# Shaping a minibinder against a Pseudomonas YebG family protein

Target sequence: MAVETFYRSTRDKDSEFMDRKSADAHDQMLELAEKIAESLGRNFPDMNEKHCEDLGIFMAKNRGAFTAAFKGNLAALSEINAAAPAE

Starting binder sequence: SEEEEEEREETIRDVRLLSAYAYVLLDMVKDNASPEIIKKVKELMKRAKELVEKLEKAKDQKEFEKILSEIQKINQEIFKILEKEQKKMEKANN

Here is the predicted structure of the unmutated complex.
């Protein structure tokens, strides 16, 4: 009893913590991607909805690279742009 | 050379992506930012957009790098302003 309870609680806590953080980060990325896609649609009305959605996900996934590019490291975008959605 | 032209075209594409991202950042703070800040950012974005057009038409590498440097300075200013506004929003929500 004591050995099973202690061992499972420790492992479950660590597992839940990491799983929850990963799930929260993914949900936050998707929420940001939706907001970005809506903004792109407003600012670029000629861009179709699929392109706005794809670019929204791309920008949300790569926020760090865009931040680095704004600070003067444009190469950060060159490295990720090989996988960028078309236009 | 062919390699240099390819790099310039890739750089122009990256700068255009960064320009689009700037509009997104502005939208995220515009409801909380003062009209004065919004106007300043929009003016900076217009100047950057005009420079991107010149960047595509640059005659040689020296002119290209000069224009690119100007664009980067403007983008750094835009980001500084918008980052400050975003932090104000986060503090107000707490």
């Amino acid at each position: 009893m004591a050995v099973e309870t202690f061992y499972r609680s420790t492992r479950d806590k660590d597992s839940e913590f990491m799983d929850r953080k990963s799930a929260d980060a993914h949900d936050q990325m998707l929420e940001l991607a939706e907001k970005i896609a809506e903004s792109l649609g407003r600012n670029f009305p000629d861009m179709n909805e699929k392109h706005c959605e794809d670019l929204g996900i791309f920008m949300a996934k790569n926020r760090g690279a865009f931040t680095a590019a704004f600070k003067g490291n444009l190469a950060a975008l060159s490295e990720i742009n090989a996988a960028a959605p078309a236009e | 050379s062919e390699e240099e032209e390819e790099e310039r075209e890739e750089t122009i594409r990256d700068v255009r992506l960064l320009s689009a991202y700037a509009y997104v950042l502005l939208d995220m703070v515009k409801d909380n930012a003062s009209p004065e800040i919004i106007k300043k950012v929009k003016e900076l974005m217009k100047r950057a957009k005009e420079l991107v057009e010149k960047l595509e038409k640059a005659k040689d590498q020296k002119e290209f790098e000069k224009i690119l440097s100007e664009i980067q300075k403007i983008n750094q200013e835009i980001f500084k302003i918008l980052e400050k506004e975003q932090k104000k929003m986060e503090k107000a929500n707490n």

The site on this YebG family protein is mostly helical. Helix 1 of the 94-residue binder crosses it, from target L74, L77, S78 and N81, past M59, F66 and F70, to L32, I36, S39, R42, N43 and the loop residue F44. Binder helix 3 lies against target T67, F70 and K71.

All structures and effects here come from computation, and none from experiment. Every replacement is in the binder, and each mutant is built on and compared with the baseline, the best design so far.

## Around target F70 and along helix 1

What happens when V15F, Q72E and F79Y are made in the starting design?

Binding is predicted to stay about the same, so the baseline stands. F15 packs on target L74, which valine only grazes, while E72 gives up glutamine's faint contacts. Y79 keeps phenylalanine's place against target T67, F70 and K71, suggesting room for a hydroxyl there.

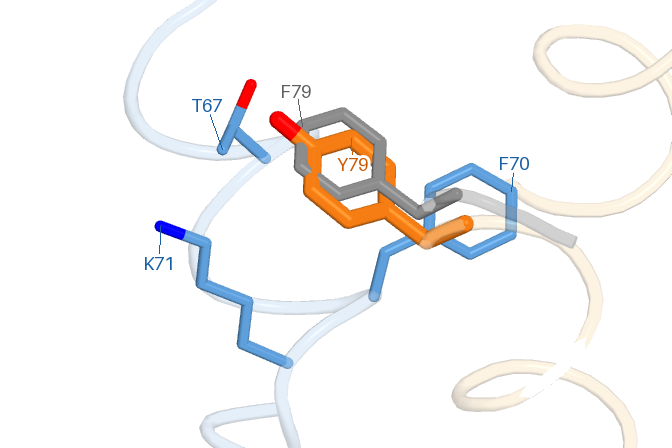
F79Y beside target T67, F70 and K71, with the old side chain in gray, the new one in orange and target residues in blue. Only one of the repeated predictions is pictured each time, with dashes for its possible hydrogen bonds; the text counts only contacts that most of the models share.

How does the binder fare with L17W and D27W?

This mutant is predicted to bind far worse and has no reliable pose. Binder D27 normally hydrogen-bonds to target S39 and N43 and forms a salt bridge with R42, which tryptophan cannot reproduce. L17 only brushes target L55, M59, F66 and N81, but a bulky ring might crowd them, so either replacement could be responsible.

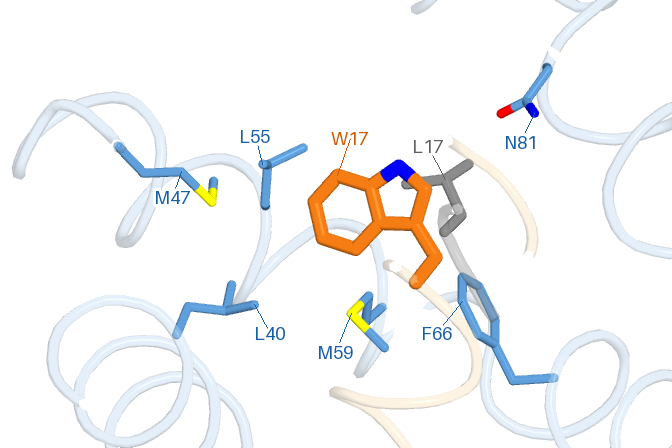
L17W among target L40, L55, M59, F66 and N81.

What do D14M, V15F and L18N do together?

They are predicted to diminish binding greatly. M14 still meets target L77 and N81 but loses aspartate's hydrogen bonds to S78 and N81. N18 keeps target F70 while letting go of A69 and L77, and F15 finds no steady partner. Putting a polar amide in a greasy patch while removing hydrogen bonds probably outweighs binder L17's new contact with target F66.

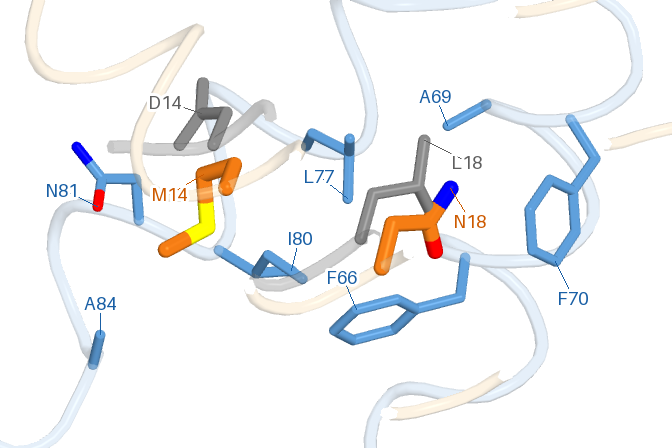
D14M and L18N near target A69, F70, L77 and N81.

What comes of pairing L18M with Q72M?

The pair is predicted to boost binding and becomes the new baseline. M72, on helix 3, packs on target L74, which glutamine scarcely reaches. M18 holds target A69 and F70, though no longer L77. Elsewhere, binder L17 gains target F66 and binder L25 loses F70. Flexible, nonpolar methionines may suit this hydrophobic patch, but their separate contributions are unknown.

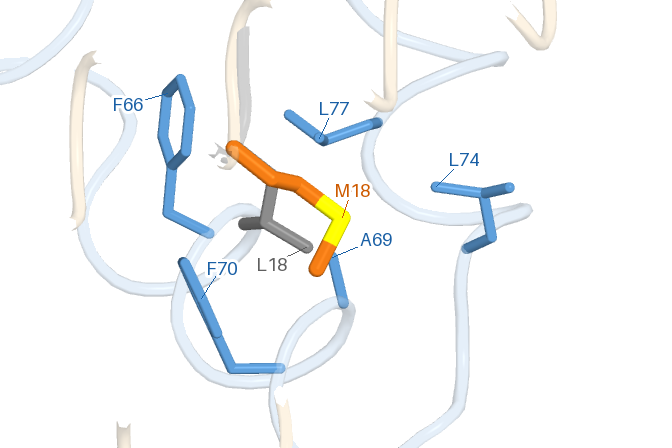
L18M beside target F66, A69, F70, L74 and L77.

With both methionines in place, what follows from M18I, D27H and F79W?

The combination is predicted to be severely damaging, and no dependable complex emerges. Isoleucine brings a stiffer, branched side chain to target A69 and F70, histidine removes the negative charge facing R42, and tryptophan adds bulk against T67 and F70. Any of these could contribute.

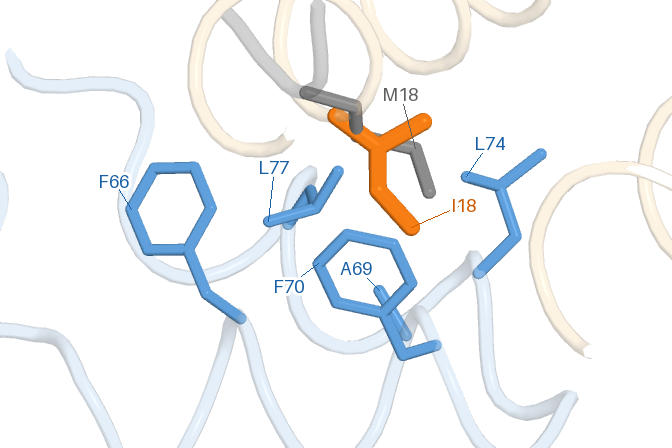
M18I with target F66, A69, F70, L74 and L77.

## The flanks of helix 1

What is the effect of E10F and V15L?

They are predicted to be tolerated, without displacing the baseline. E10 only skims target S78 and N81, and F10 has no steady contact. L15 just reaches target L74, where V15 has no regular partner. These positions seem too peripheral for the added hydrophobic surface to find much to cover.

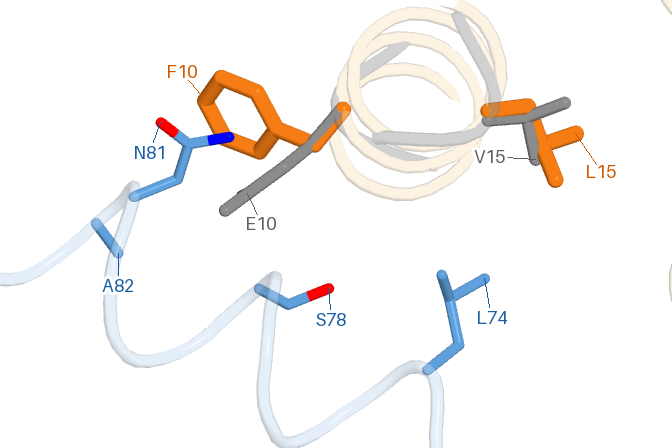
E10F and V15L near target L74, S78 and N81.

How do R13E, Y23V and E83A compare with the baseline?

Predicted binding hardly moves, and they are not kept. Position 13 brushes target N81 with either charge, and A83 drops a faint contact with K71. V23 packs on target N43 and F44 as tyrosine does, suggesting that no ring is needed. Binder M28 gains packing on target K35 and I36, and binder L68 on L74, without evident net benefit.

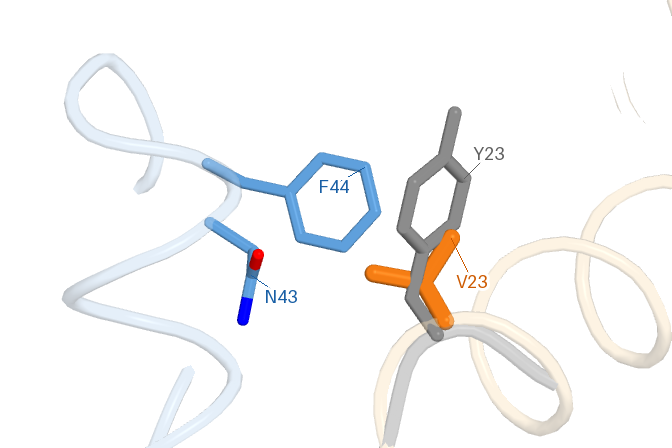
Y23V against target N43 and F44.

What if V24L and D27L place two leucines on helix 1?

Much weaker binding is predicted. L27 still packs on target S39 and N43, but the hydrogen bonds and the R42 salt bridge are gone. The longer L24 keeps target I36 and L40 and trades S39 for M59. Binder A20, Y23 and Q76 lose contacts, while M18 and M28 gain some. Lost polar pairing is a plausible cause, although L24 may also shift the helix.

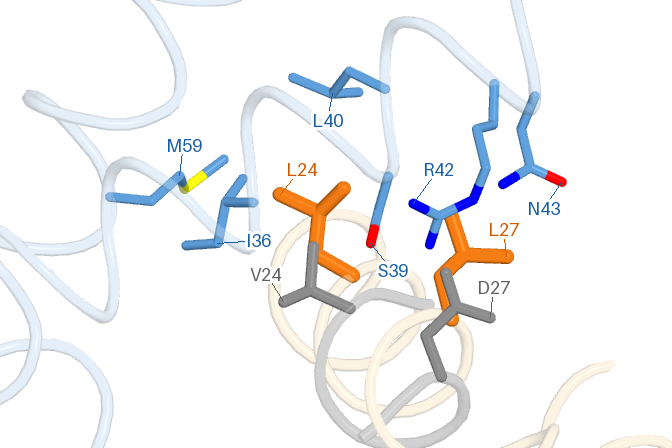
V24L and D27L facing target I36, S39, L40, R42, N43 and M59.

## The middle of helix 1 and its neighbors

Where do M18L and Y21I lead?

The mutant is predicted to bind far worse, with no trustworthy pose. In the baseline, binder Y21 rests on target M59, F66 and F70, a surface well suited to an aromatic ring. Since M18L merely restores the starting residue, the shorter, branched isoleucine is the likelier cause.

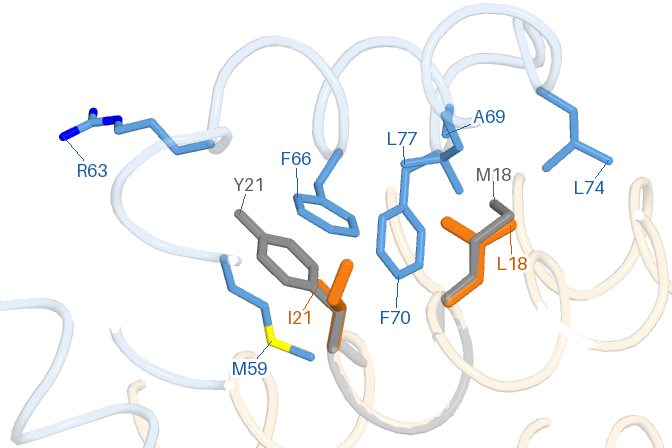
M18L and Y21I near target M59, F66, A69 and F70.

What about Y21L, Y23Q and L68F?

These are predicted to diminish binding sharply, leaving the binder's placement uncertain. Leucine keeps position 21 hydrophobic but lacks a flat face for target F66 and F70. Q23 replaces a ring on target N43 and F44, and F68 enlarges a residue that scarcely meets L74. Because valine is tolerated at 23, the ring lost at 21 looks more important, though it is not tested alone.

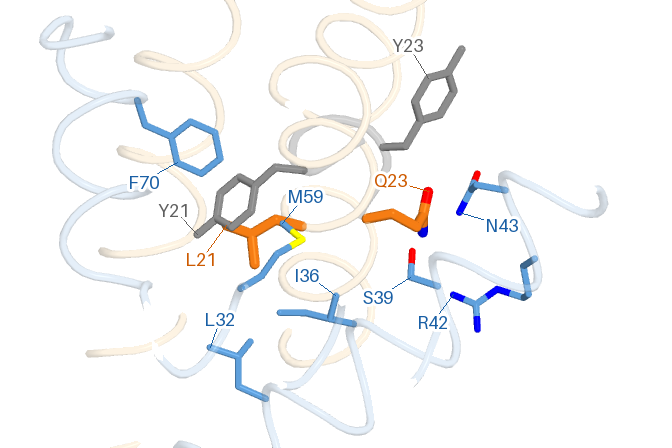
Y21L and Y23Q with target I36, N43, M59 and F70.

How does the interface respond to Y21W and E83K?

They are predicted to be damaging, though the binder keeps a defined pose. W21 retains target M59, F66 and F70 and adds R63, but neighboring binder A22 loses F70. K83 gives up glutamate's slight contact with target K71. The larger ring may nudge the helix away, and the charge reversal near K71 may also matter.

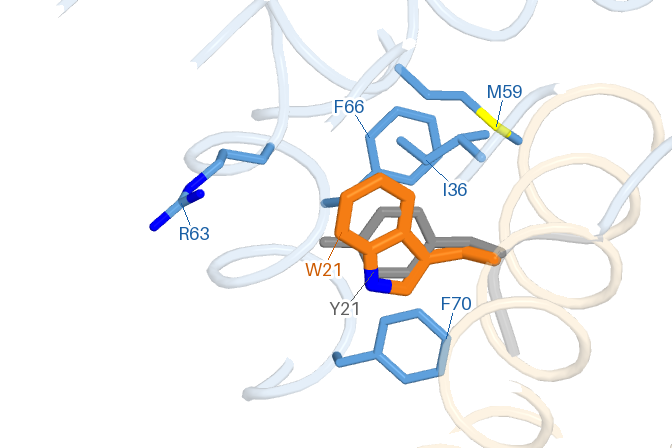
Y21W among target M59, R63, F66 and F70.

What results from D14S, Y21I and D27K?

A large loss of binding is predicted, and the pose cannot be determined with confidence. Serine shortens the residue that hydrogen-bonds to target S78 and N81, isoleucine removes the ring on M59, F66 and F70, and lysine brings a positive charge toward R42. With changes all along the helix, no single cause can be assigned.

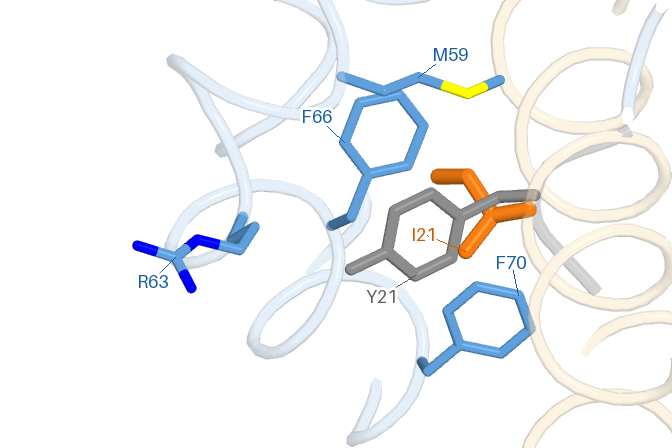
Y21I beside target M59, R63, F66 and F70, with the mutant laid onto the baseline's pose.

What happens with A20M, Y21V and D27S?

This set is predicted to be highly damaging and yields no convincing arrangement. Methionine needs more room than alanine occupies against target F44. Valine probably covers too little of target M59, F66 and F70, and serine, although able to hydrogen-bond, cannot form a salt bridge with R42.

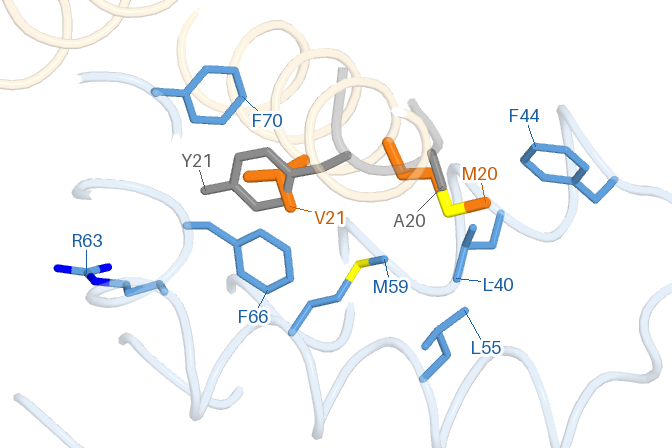
Y21V and A20M near target L40, F44, M59, F66 and F70.

How does Y21I behave alongside M28Y?

The pair is predicted to bind far worse, with no settled pose. Baseline M28 only grazes target L32 and I36, and what tyrosine would do there cannot be read from this model. The result fits the other mutants that lose the ring on target F66 and F70, although Y28 may contribute.

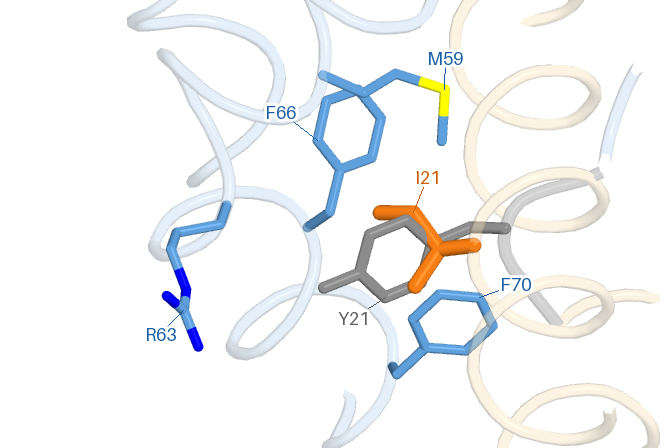
Y21I facing target M59, R63, F66 and F70.

What do R13N, D27Y and M28S bring?

They are predicted to diminish binding heavily, and the modelled placement is unreliable even with Y21 intact. R13 has only a faint contact with target N81, as does M28 with L32 and I36. That points to D27, whose compact, charged fit with target S39, R42 and N43 tyrosine cannot mimic, though serine also removes hydrophobic surface at 28.

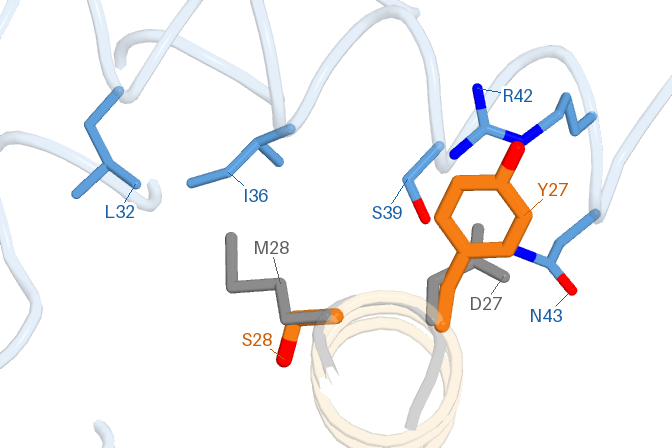
D27Y and M28S near target L32, I36, S39, R42 and N43, with the mutant laid onto the baseline's pose.

What is the outcome of R13M, Y21H and F79L?

Predicted binding falls steeply, and no pose is well supported. Histidine is aromatic, but smaller and more polar than tyrosine, and may suit target M59, F66 and F70 poorly. Leucine also removes the helix 3 ring on target T67 and F70, so that F70 is disturbed from both helices. Position 13 has little contact to lose.

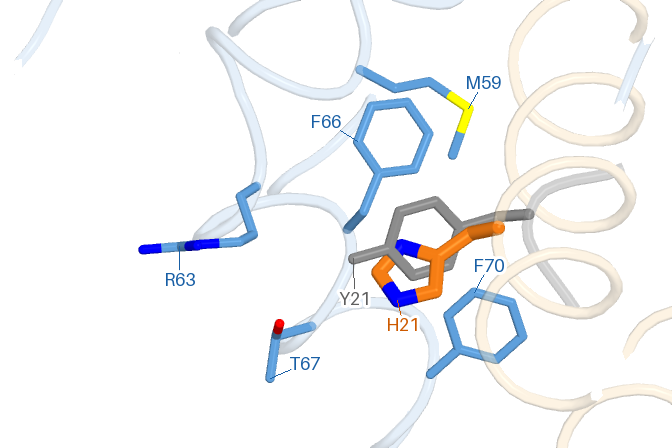
Y21H with target M59, R63, F66, T67 and F70.

## Helix 1 together with helix 3

How do D14N and F79V affect the design?

Both together are predicted to be tolerated, and the baseline stays. N14 keeps the hydrogen bond to target S78, loses the one to N81, and packs on L74 as well as L77. V79 retains target F70 but not T67. Binder E10 gains a hydrogen bond to target S78 and binder M18 reaches L74, while binder A22 and Q76 lose contacts. Neither the charge at 14 nor the ring at 79 appears essential.

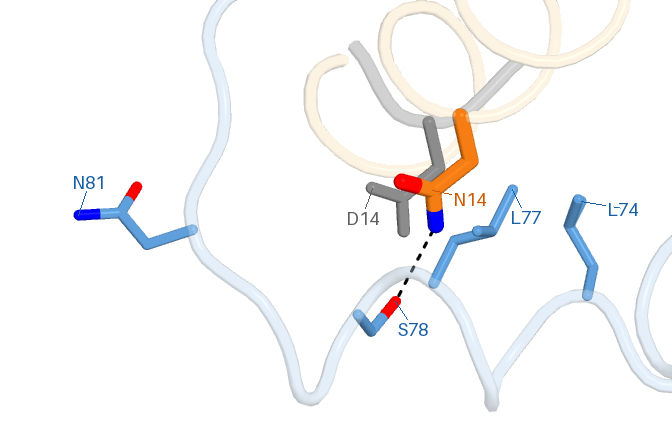
D14N beside target L74, L77, S78 and N81.

What changes with Y23S and Q76Y?

Binding is predicted to be essentially unchanged, so neither is carried forward. Even the small S23 packs on target N43 and F44, and Y76 lies on K71 as glutamine does. Both positions seem to accept quite different side chains.

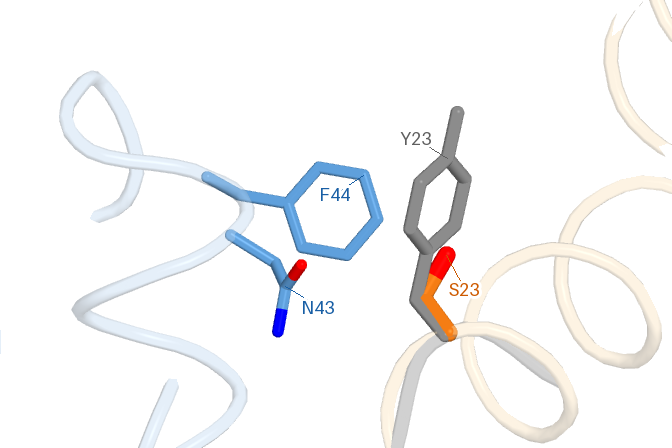
Y23S next to target N43 and F44.

What comes of Y23H, M28F and N75A?

The trio is predicted to be advantageous and becomes the baseline. F28 packs on target L32, K35 and I36, where methionine only brushes L32 and I36. H23 keeps target N43 and F44, and A75 keeps F70 while shedding a polar amide and favoring a helix. Fuller hydrophobic packing at 28 is an appealing explanation, but none of these replacements is isolated.

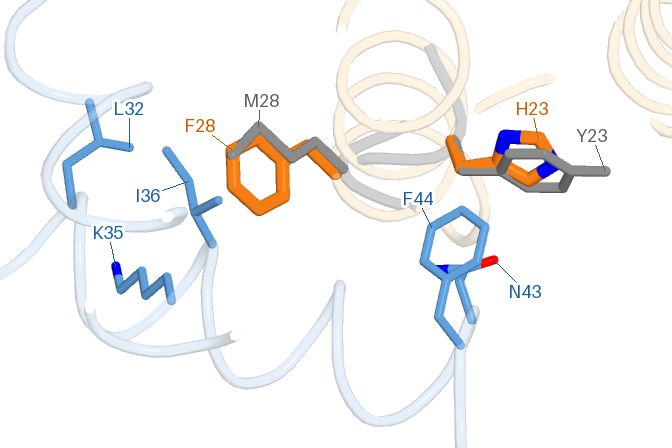
Y23H and M28F with target L32, K35, I36, N43 and F44.

## The complete interface

The best design overall carries L18M, Y23H, M28F, Q72M and N75A. It is predicted to bind far better than the starting design, with a confidently modelled interface.

Final binder sequence: SEEEEEEREETIRDVRLMSAYAHVLLDFVKDNASPEIIKKVKELMKRAKELVEKLEKAKDQKEFEKILSEIMKIAQEIFKILEKEQKKMEKANN

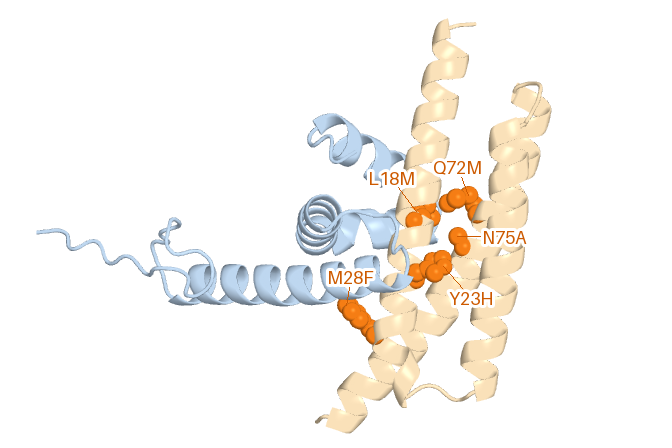
The whole final complex, with the target in pale blue, the binder in pale orange and side chains that differ from the start as orange spheres.

What does this target want from a binder?

The predictions favor tyrosine at binder position 21, against target M59, F66 and F70, and aspartate at 27, paired with target S39, R42 and N43. Every mutant altering either is predicted to bind worse, though each also carries other replacements.

Around these anchors, they favor nonpolar packing: binder L17 on target F66, M18 on A69, F70 and L77, A20 on F44, V24 on I36 and L40, F28 on L32, K35 and I36, and A22, A75 and F79 on F70. M72 arrives with a predicted gain, but its contact with target L74 is not prominent in the final model. Position 14 appears to suit aspartate or asparagine, which can hydrogen-bond to target S78. Positions 10, 13, 15, 23, 76 and 83 allow some variation, and 79 accepts tyrosine or valine.

The predictions argue against aliphatic residues, histidine or tryptophan at 21 and against removing the negative charge at 27. More tentatively, they discourage a polar residue at 18 and extra bulk at 17, 20 or 24.